Reshaping a nanobody against a bacterial acylphosphatase

A phenylalanine on one helix of a bacterial acylphosphatase lay at the heart of the site studied here, among small nonpolar residues and bordered by charged ones. The binder was a 122-residue nanobody, numbered sequentially along its chain, as was the target. All structures and binding effects were calculated, and only experiments could confirm them.

Target sequence: MADREAHVIVSGRVQGVWFRASTKEAADRVGARGWVRNLPDGRVEALIQGSEEQVRAVIDFMKVGPPGARVEDIQVVWKEPDQVYDSFSITYA

Starting nanobody: QVQLQESGGGLVQAGDSLRLSCTTSGSTSGILTDGWFRQAPGEEREFGASIFWIDLTFYADSVKGRFTISRDNAKNTVYLQMNSLKAEDTAVYYCAAFEGFSIDDGRPRTYWGQGTQVTVSS

Predicted structure:
Amino acid sequence: MADREAHVIVSGRVQGVWFRASTKEAADRVGARGWVRNLPDGRVEALIQGSEEQVRAVIDFMKVGPPGARVEDIQVVWKEPDQVYDSFSITYA
Amino acid sequence: QVQLQESGGGLVQAGDSLRLSCTTSGSTSGILTDGWFRQAPGEEREFGASIFWIDLTFYADSVKGRFTISRDNAKNTVYLQMNSLKAEDTAVYYCAAFEGFSIDDGRPRTYWGQGTQVTVSS
Repeated sequence: MADREAHVIVSGRVQGVWFRASTKEAADRVGARGWVRNLPDGRVEALIQGSEEQVRAVIDFMKVGPPGARVEDIQVVWKEPDQVYDSFSITYA
Repeated sequence: QVQLQESGGGLVQAGDSLRLSCTTSGSTSGILTDGWFRQAPGEEREFGASIFWIDLTFYADSVKGRFTISRDNAKNTVYLQMNSLKAEDTAVYYCAAFEGFSIDDGRPRTYWGQGTQVTVSS
């Protein structure tokens, strides 16, 4: 199954604002898989797998974030999946 | 390039319902999220509800279960159905539209309406 995969990092007021939980909810809603986590430097990092449409939907959510967030920058790198995830989870660094 | 117009505000009694509308015009293709915020006299503007283009919704705890946000894409209109209104819901209600990263400067943009007054009397 040839899924698409994106590695995403967002910067700004993105920690302590329910960003990870909201990203998981968005991913679950559209059927995307992967993970999201807080980075020690204050950024949020995600790896998103699914159809191009599913991955783009989660990326689009992350451009705005939940109501308490202020996303100031987003970095997206598309790459080939080297493993398959069966769910979307919050992970910890 | 995005303009928002609220309507539907007014004076109502505690326990009543009211539906606010927000009509969007202009270049709307970049809008990812619409929302409603409110501001009582002397207070900061606070979040009420939001809806993403994938129909994911968020609500402030103070309105959850009483307010419902919805969208009619054919009319470019977002609604806020407000039930079981209380005196503390008295505020100016603003609709907002959130564009991801603007083509002009690469930064997130928020567009605001002019606001509509909701007054809930006891």

That phenylalanine, target F61, met F52, L56 and F58 of the nanobody's CDR2. Binder L32 in CDR1 and F98 in CDR3 rested against target V64, framework F47 met target P67, and binder F101 reached a target strand at E72, D73 and I74. Each design was made from the best so far, the incumbent, and compared with it.

The first design carried W53→N/L56→K in CDR2, and predicted affinity decreased sharply. Binder W53 had covered target A57 and D60, while L56 had lain against target E25, A26 and F61. The variant had no reliable placement on the target. Both swaps replaced nonpolar surface with polar groups, which probably suited these helix faces poorly, although their effects could not be separated.

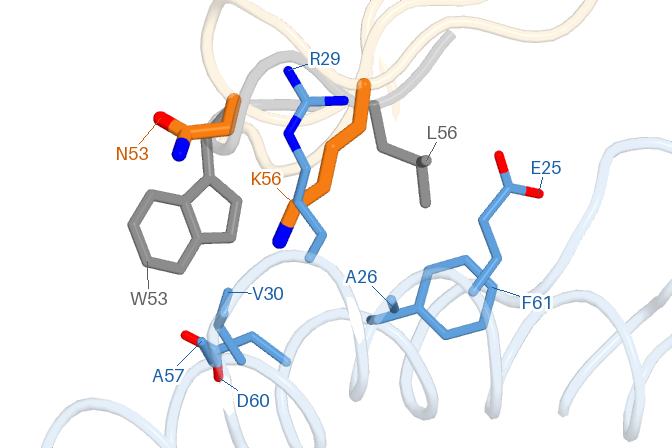
W53→N/L56→K laid onto the earlier pose near target E25, A26, A57, D60 and F61, with old side chains gray, new ones orange and target residues blue. The close-ups each come from a single predicted structure, whose polar contacts are dashed; the text follows the consensus of the predictions, so the two can differ.

With F101→I in CDR3, computed binding went up. The isoleucine kept the phenylalanine's contacts with target E72, D73 and I74, added K63 and V71, and formed a backbone-to-backbone hydrogen bond with K63. Binder I54 also gained contact with target R29. The smaller, branched side chain may have let the loop settle close enough for the main chains to pair. This design became the incumbent.

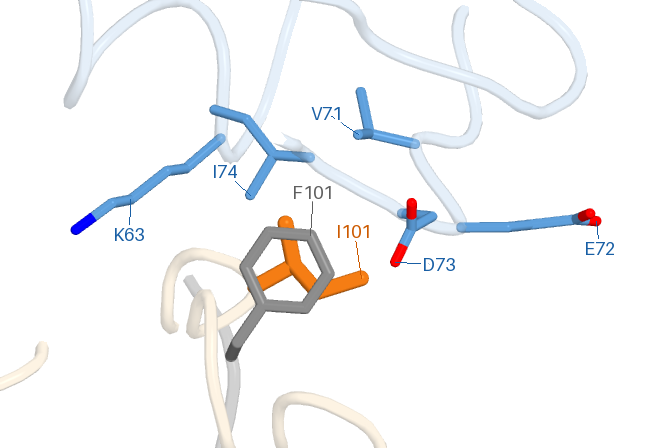
F101→I beside target K63, V71, E72, D73 and I74.

L56→Q, alone in CDR2, produced a large decrease in predicted affinity. The leucine's contacts with target E25, A26 and F61 gave way to an uncertain binding arrangement. Glutamine is close to leucine in size, so the likely cost was placing a polar amide against an alanine and an aromatic ring, neither of which has a side chain that readily accepts its hydrogen bonds.

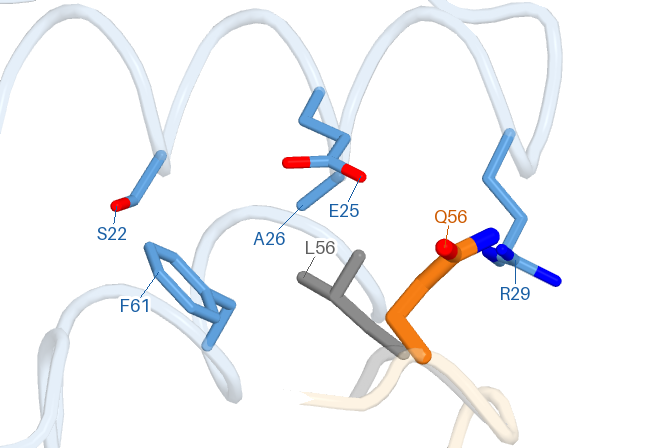
L56→Q laid onto the earlier pose near target E25, A26 and F61.

Under the CDR3 swaps G100→W/I101→L, computed binding fell steeply. Binder G100 had only grazed target K63 and V64, next to the backbone hydrogen bond made by I101, and no dependable complex emerged for the variant. Tryptophan may have crowded this close approach or removed a bend that glycine allowed, but leucine's different branching could also have contributed.

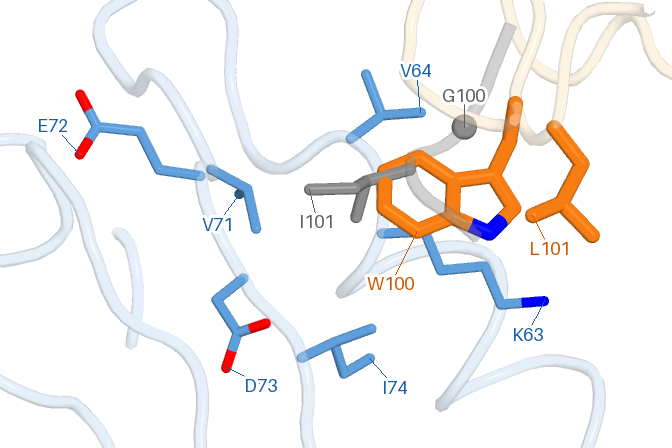
G100→W/I101→L laid onto the earlier pose near target K63, V64 and V71 to I74.

The next design combined F52→W/F58→G in CDR2, and its predicted affinity was far lower. Binder F52 had sat against target F61 and V64, and F58 against S22, F61, P66 and P67. Enlarging one ring while deleting the other left the nanobody without a well-defined position, plausibly because both rings had fitted closely around target F61.

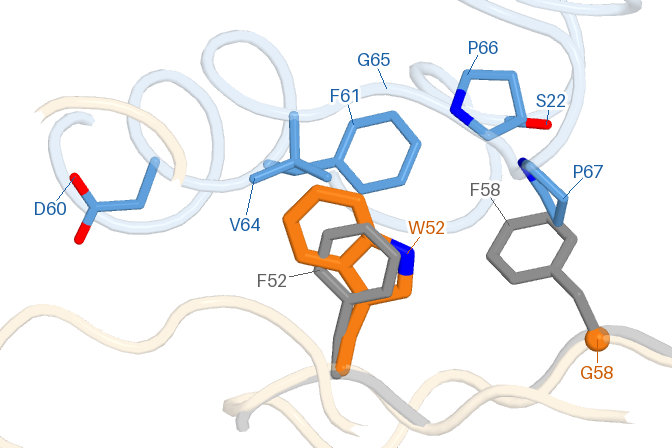
F52→W/F58→G laid onto the earlier pose near target S22, F61, V64, P66 and P67.

For F58→A by itself, computed binding dropped a long way. A methyl group could hardly span the space from target S22 and F61 to the loop prolines P66 and P67, and the complex could no longer be modelled with confidence. Removing this ring was thus sufficient for a large predicted loss.

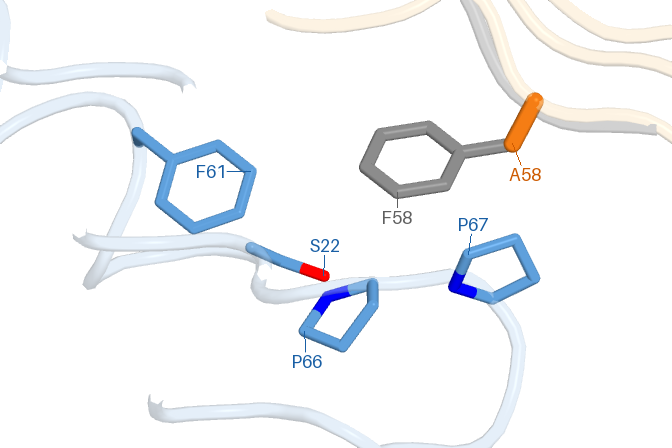
F58→A laid onto the earlier pose near target S22, F61, P66 and P67.

F58→L likewise brought a large decrease in predicted affinity. Leucine preserved the hydrophobic character of the position, yet gave no convincing pose. The inference was that shape mattered too: a flat aromatic face can lie against proline rings and a neighbouring phenylalanine in a way that a shorter, branched chain cannot.

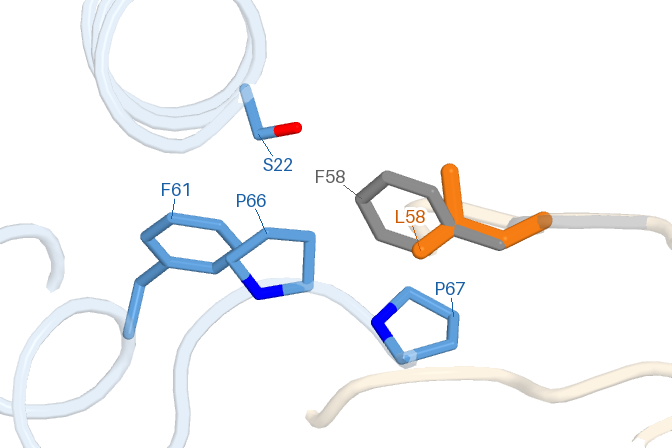
F58→L laid onto the earlier pose near target S22, F61, P66 and P67.

Pairing swaps in CDR1 and CDR2, L32→N/S50→I sent computed binding far down. Binder L32 had leaned on target D60, K63 and V64, whereas S50 had just brushed P67. The variant's placement was unresolved. Asparagine may have been too polar for the valine and the hydrocarbon stem of the lysine, or isoleucine too bulky for the serine's space.

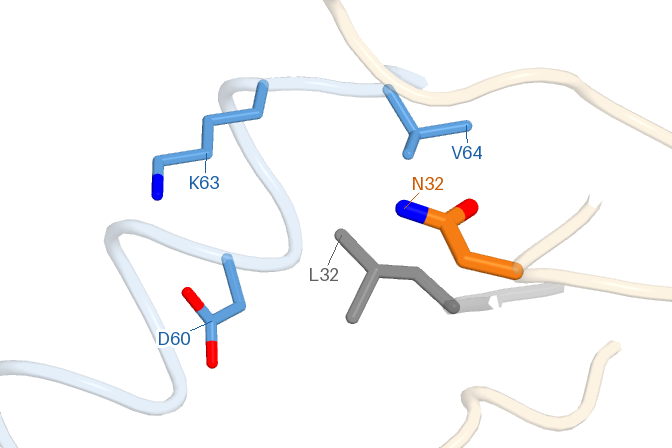
L32→N beside target D60, K63 and V64.

With D55→A/E99→P, in CDR2 and CDR3 respectively, predicted affinity decreased greatly. Alanine kept the aspartate's faint contact with target R29, while proline lost the glutamate's marginal touch on V64. Elsewhere, binder I101 lost target K63 and V71, and I54 lost A26. Proline restricts the backbone and may have displaced the nearby I101, though neither swap was tested alone.

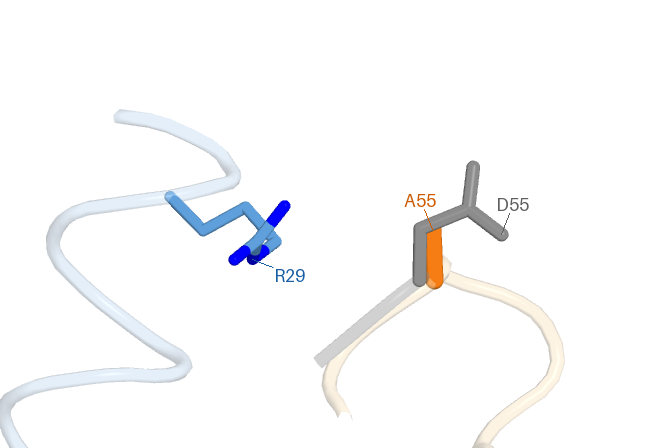
D55→A beside target R29.

Computed binding for T33→V/F52→I went down by a wide margin. Binder T33 in CDR1 had been only lightly in touch with target V64, but F52 had pressed against both F61 and V64, and the new pair yielded no trustworthy pose. Loss of the aromatic ring seemed the likelier cause, although removing the threonine hydroxyl might also have disturbed CDR1.

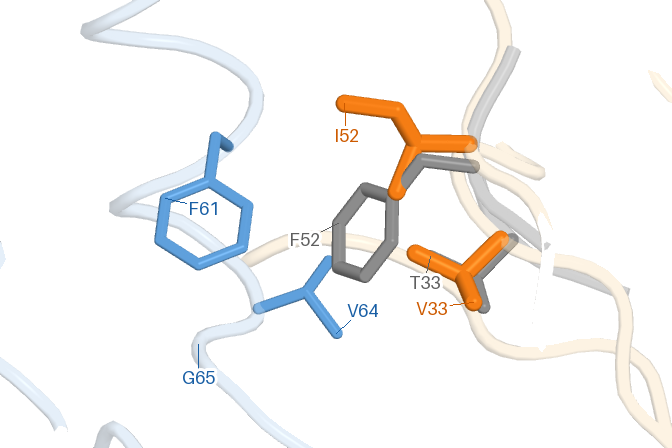
T33→V/F52→I near target F61, V64 and G65.

The swaps T33→A/R109→T, in CDR1 and CDR3, increased predicted affinity. Alanine gave up the threonine's slight contact with target V64, and neither residue at binder position 109 engaged the target consistently. Binder W53, however, gained a hydrogen bond to target D60. The contacts at the swapped positions did not explain the gain, which may have come from an indirect adjustment of the loops. Both swaps passed into the new incumbent.

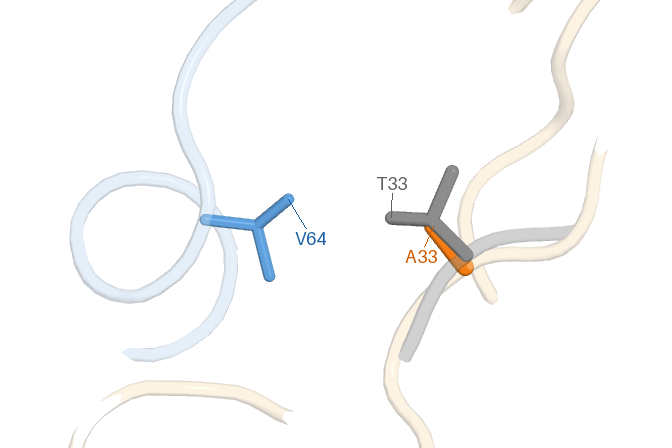
T33→A beside target V64.

When L56→A/I103→L was introduced, in CDR2 and CDR3, computed binding went down. The nanobody adopted a different pose. Binder position 56 left target E25, A26 and F61 for W18, and position 103 moved from V76 to R29. Alanine was probably too small to fill the leucine's place between the helices, but the move made either swap hard to judge individually.

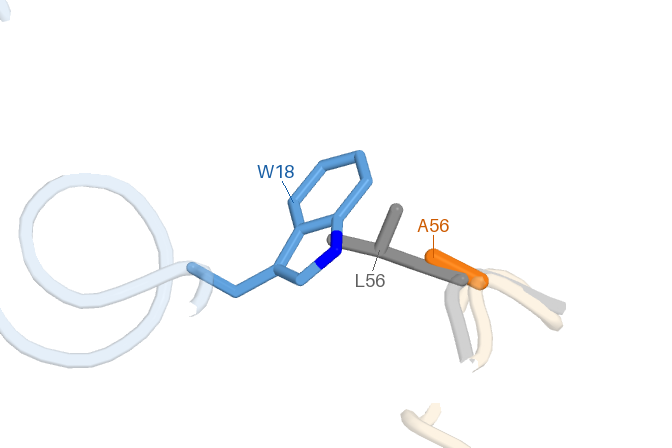
L56→A near target W18, with the old binder laid onto the new pose.

Predicted affinity increased with D55→G/P108→L, again in CDR2 and CDR3. Glycine, like the aspartate, only skimmed target R29. Binder P108 had scarcely reached target V71, whereas leucine lay against R70, presumably along the arginine's hydrocarbon stem. Binder I103 gained target I74, while W53 lost both its hydrogen bond and its packing with D60. Closer contact between CDR3 and the strand may have outweighed that loss, though the glycine could have helped as well. The pair was retained, giving a new incumbent.

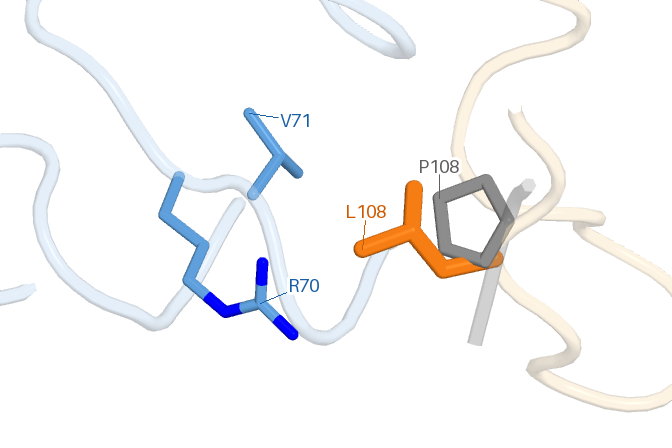
P108→L beside target R70 and V71.

The CDR2 combination F52→M/L56→R lowered computed binding severely. Both original side chains had touched target F61, and without them no settled pose was found. Methionine lacks the rigid face of phenylalanine, and arginine brought a charge next to target A26 and F61. The nearby E25 evidently offered too little compensation.

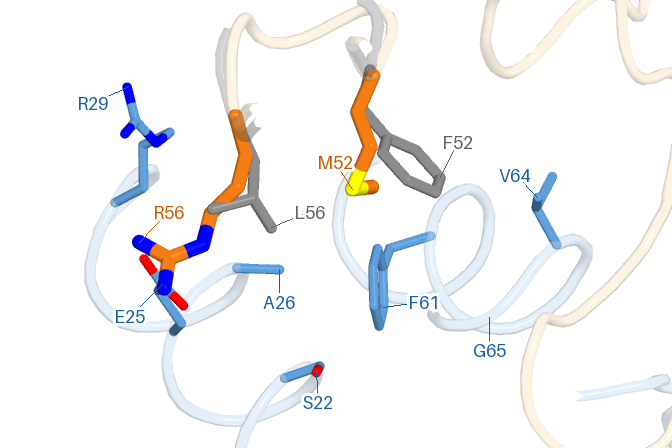
F52→M/L56→R laid onto the earlier pose near target E25, A26, F61 and V64.

F52→D/G100→Q, in CDR2 and CDR3, gave a much lower predicted affinity. Aspartate put a carboxylate where a ring had covered target F61 and V64, and glutamine added bulk where glycine had passed close to K63 and V64. Either the cost of burying a charge or crowding could account for the poorly determined complex.

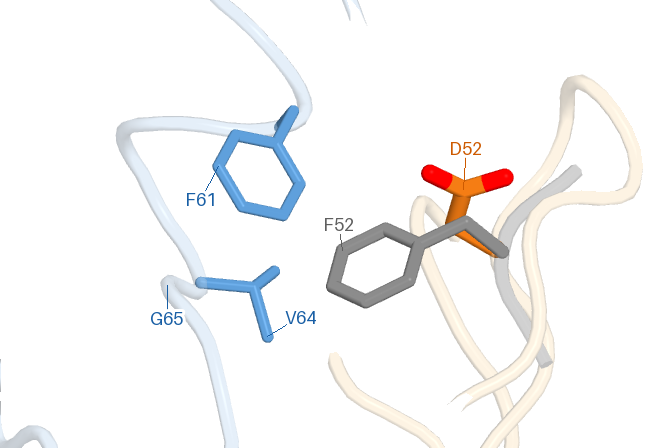
F52→D near target F61, V64 and G65.

With L56→D/E99→W, also in CDR2 and CDR3, computed binding declined steeply. The leucine's contacts with target E25, A26 and F61 and the glutamate's glancing contact with K63 were replaced by no credible pose. An aspartate beside a nonpolar patch and the acidic E25 was probably unfavorable, consistent with the other swaps of L56, although the tryptophan may have added strain.

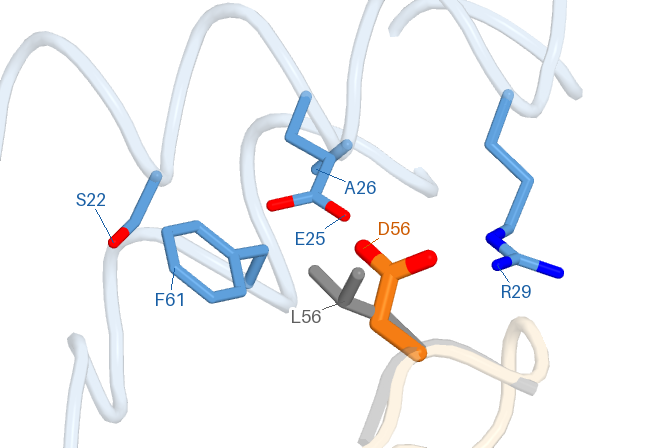
L56→D/E99→W laid onto the earlier pose near target E25, A26, R29 and F61.

The best design overall carried T33→A/D55→G/F101→I/P108→L/R109→T. Its predicted affinity was far higher than that of the starting nanobody, and its interface was modelled with confidence.

Final nanobody: QVQLQESGGGLVQAGDSLRLSCTTSGSTSGILADGWFRQAPGEEREFGASIFWIGLTFYADSVKGRFTISRDNAKNTVYLQMNSLKAEDTAVYYCAAFEGISIDDGRLTTYWGQGTQVTVSS

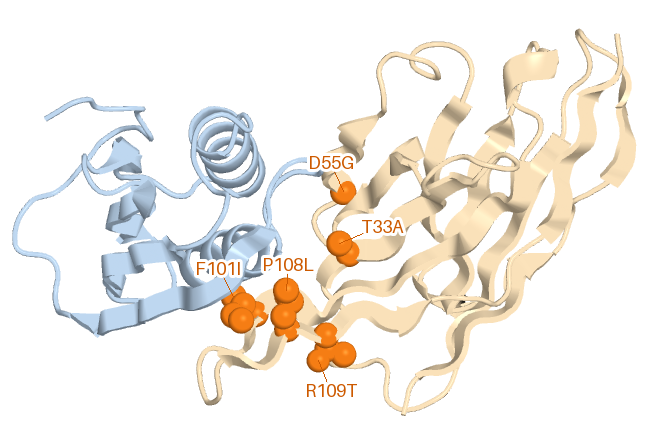
The whole final complex, with the target pale blue, the binder pale orange and side chains that differ from the start as orange spheres.

Taken together, the predictions favored a close nonpolar fit around target F61 and V64. The clearest preferences were for phenylalanine at binder position 58, against target F61, P66 and P67, and leucine at 56, against A26 and F61, since single swaps at each caused large predicted losses. Phenylalanine at 52 and leucine at 32 also appeared worth keeping, though they were only changed alongside other residues. Binder F47, W53, I54 and F98 completed this hydrophobic surface.

Along the target strand from R70 to V76, the predictions favored aliphatic CDR3 side chains: isoleucine at 101, with its backbone bonded to target K63, and, less certainly, I103 and L108. Small residues were accommodated at binder positions 33 and 55. The changes to avoid were polar or charged groups facing target F61 and smaller replacements for the ring at 58, and, on the evidence of paired swaps only, bulk at 100 and proline or tryptophan at 99.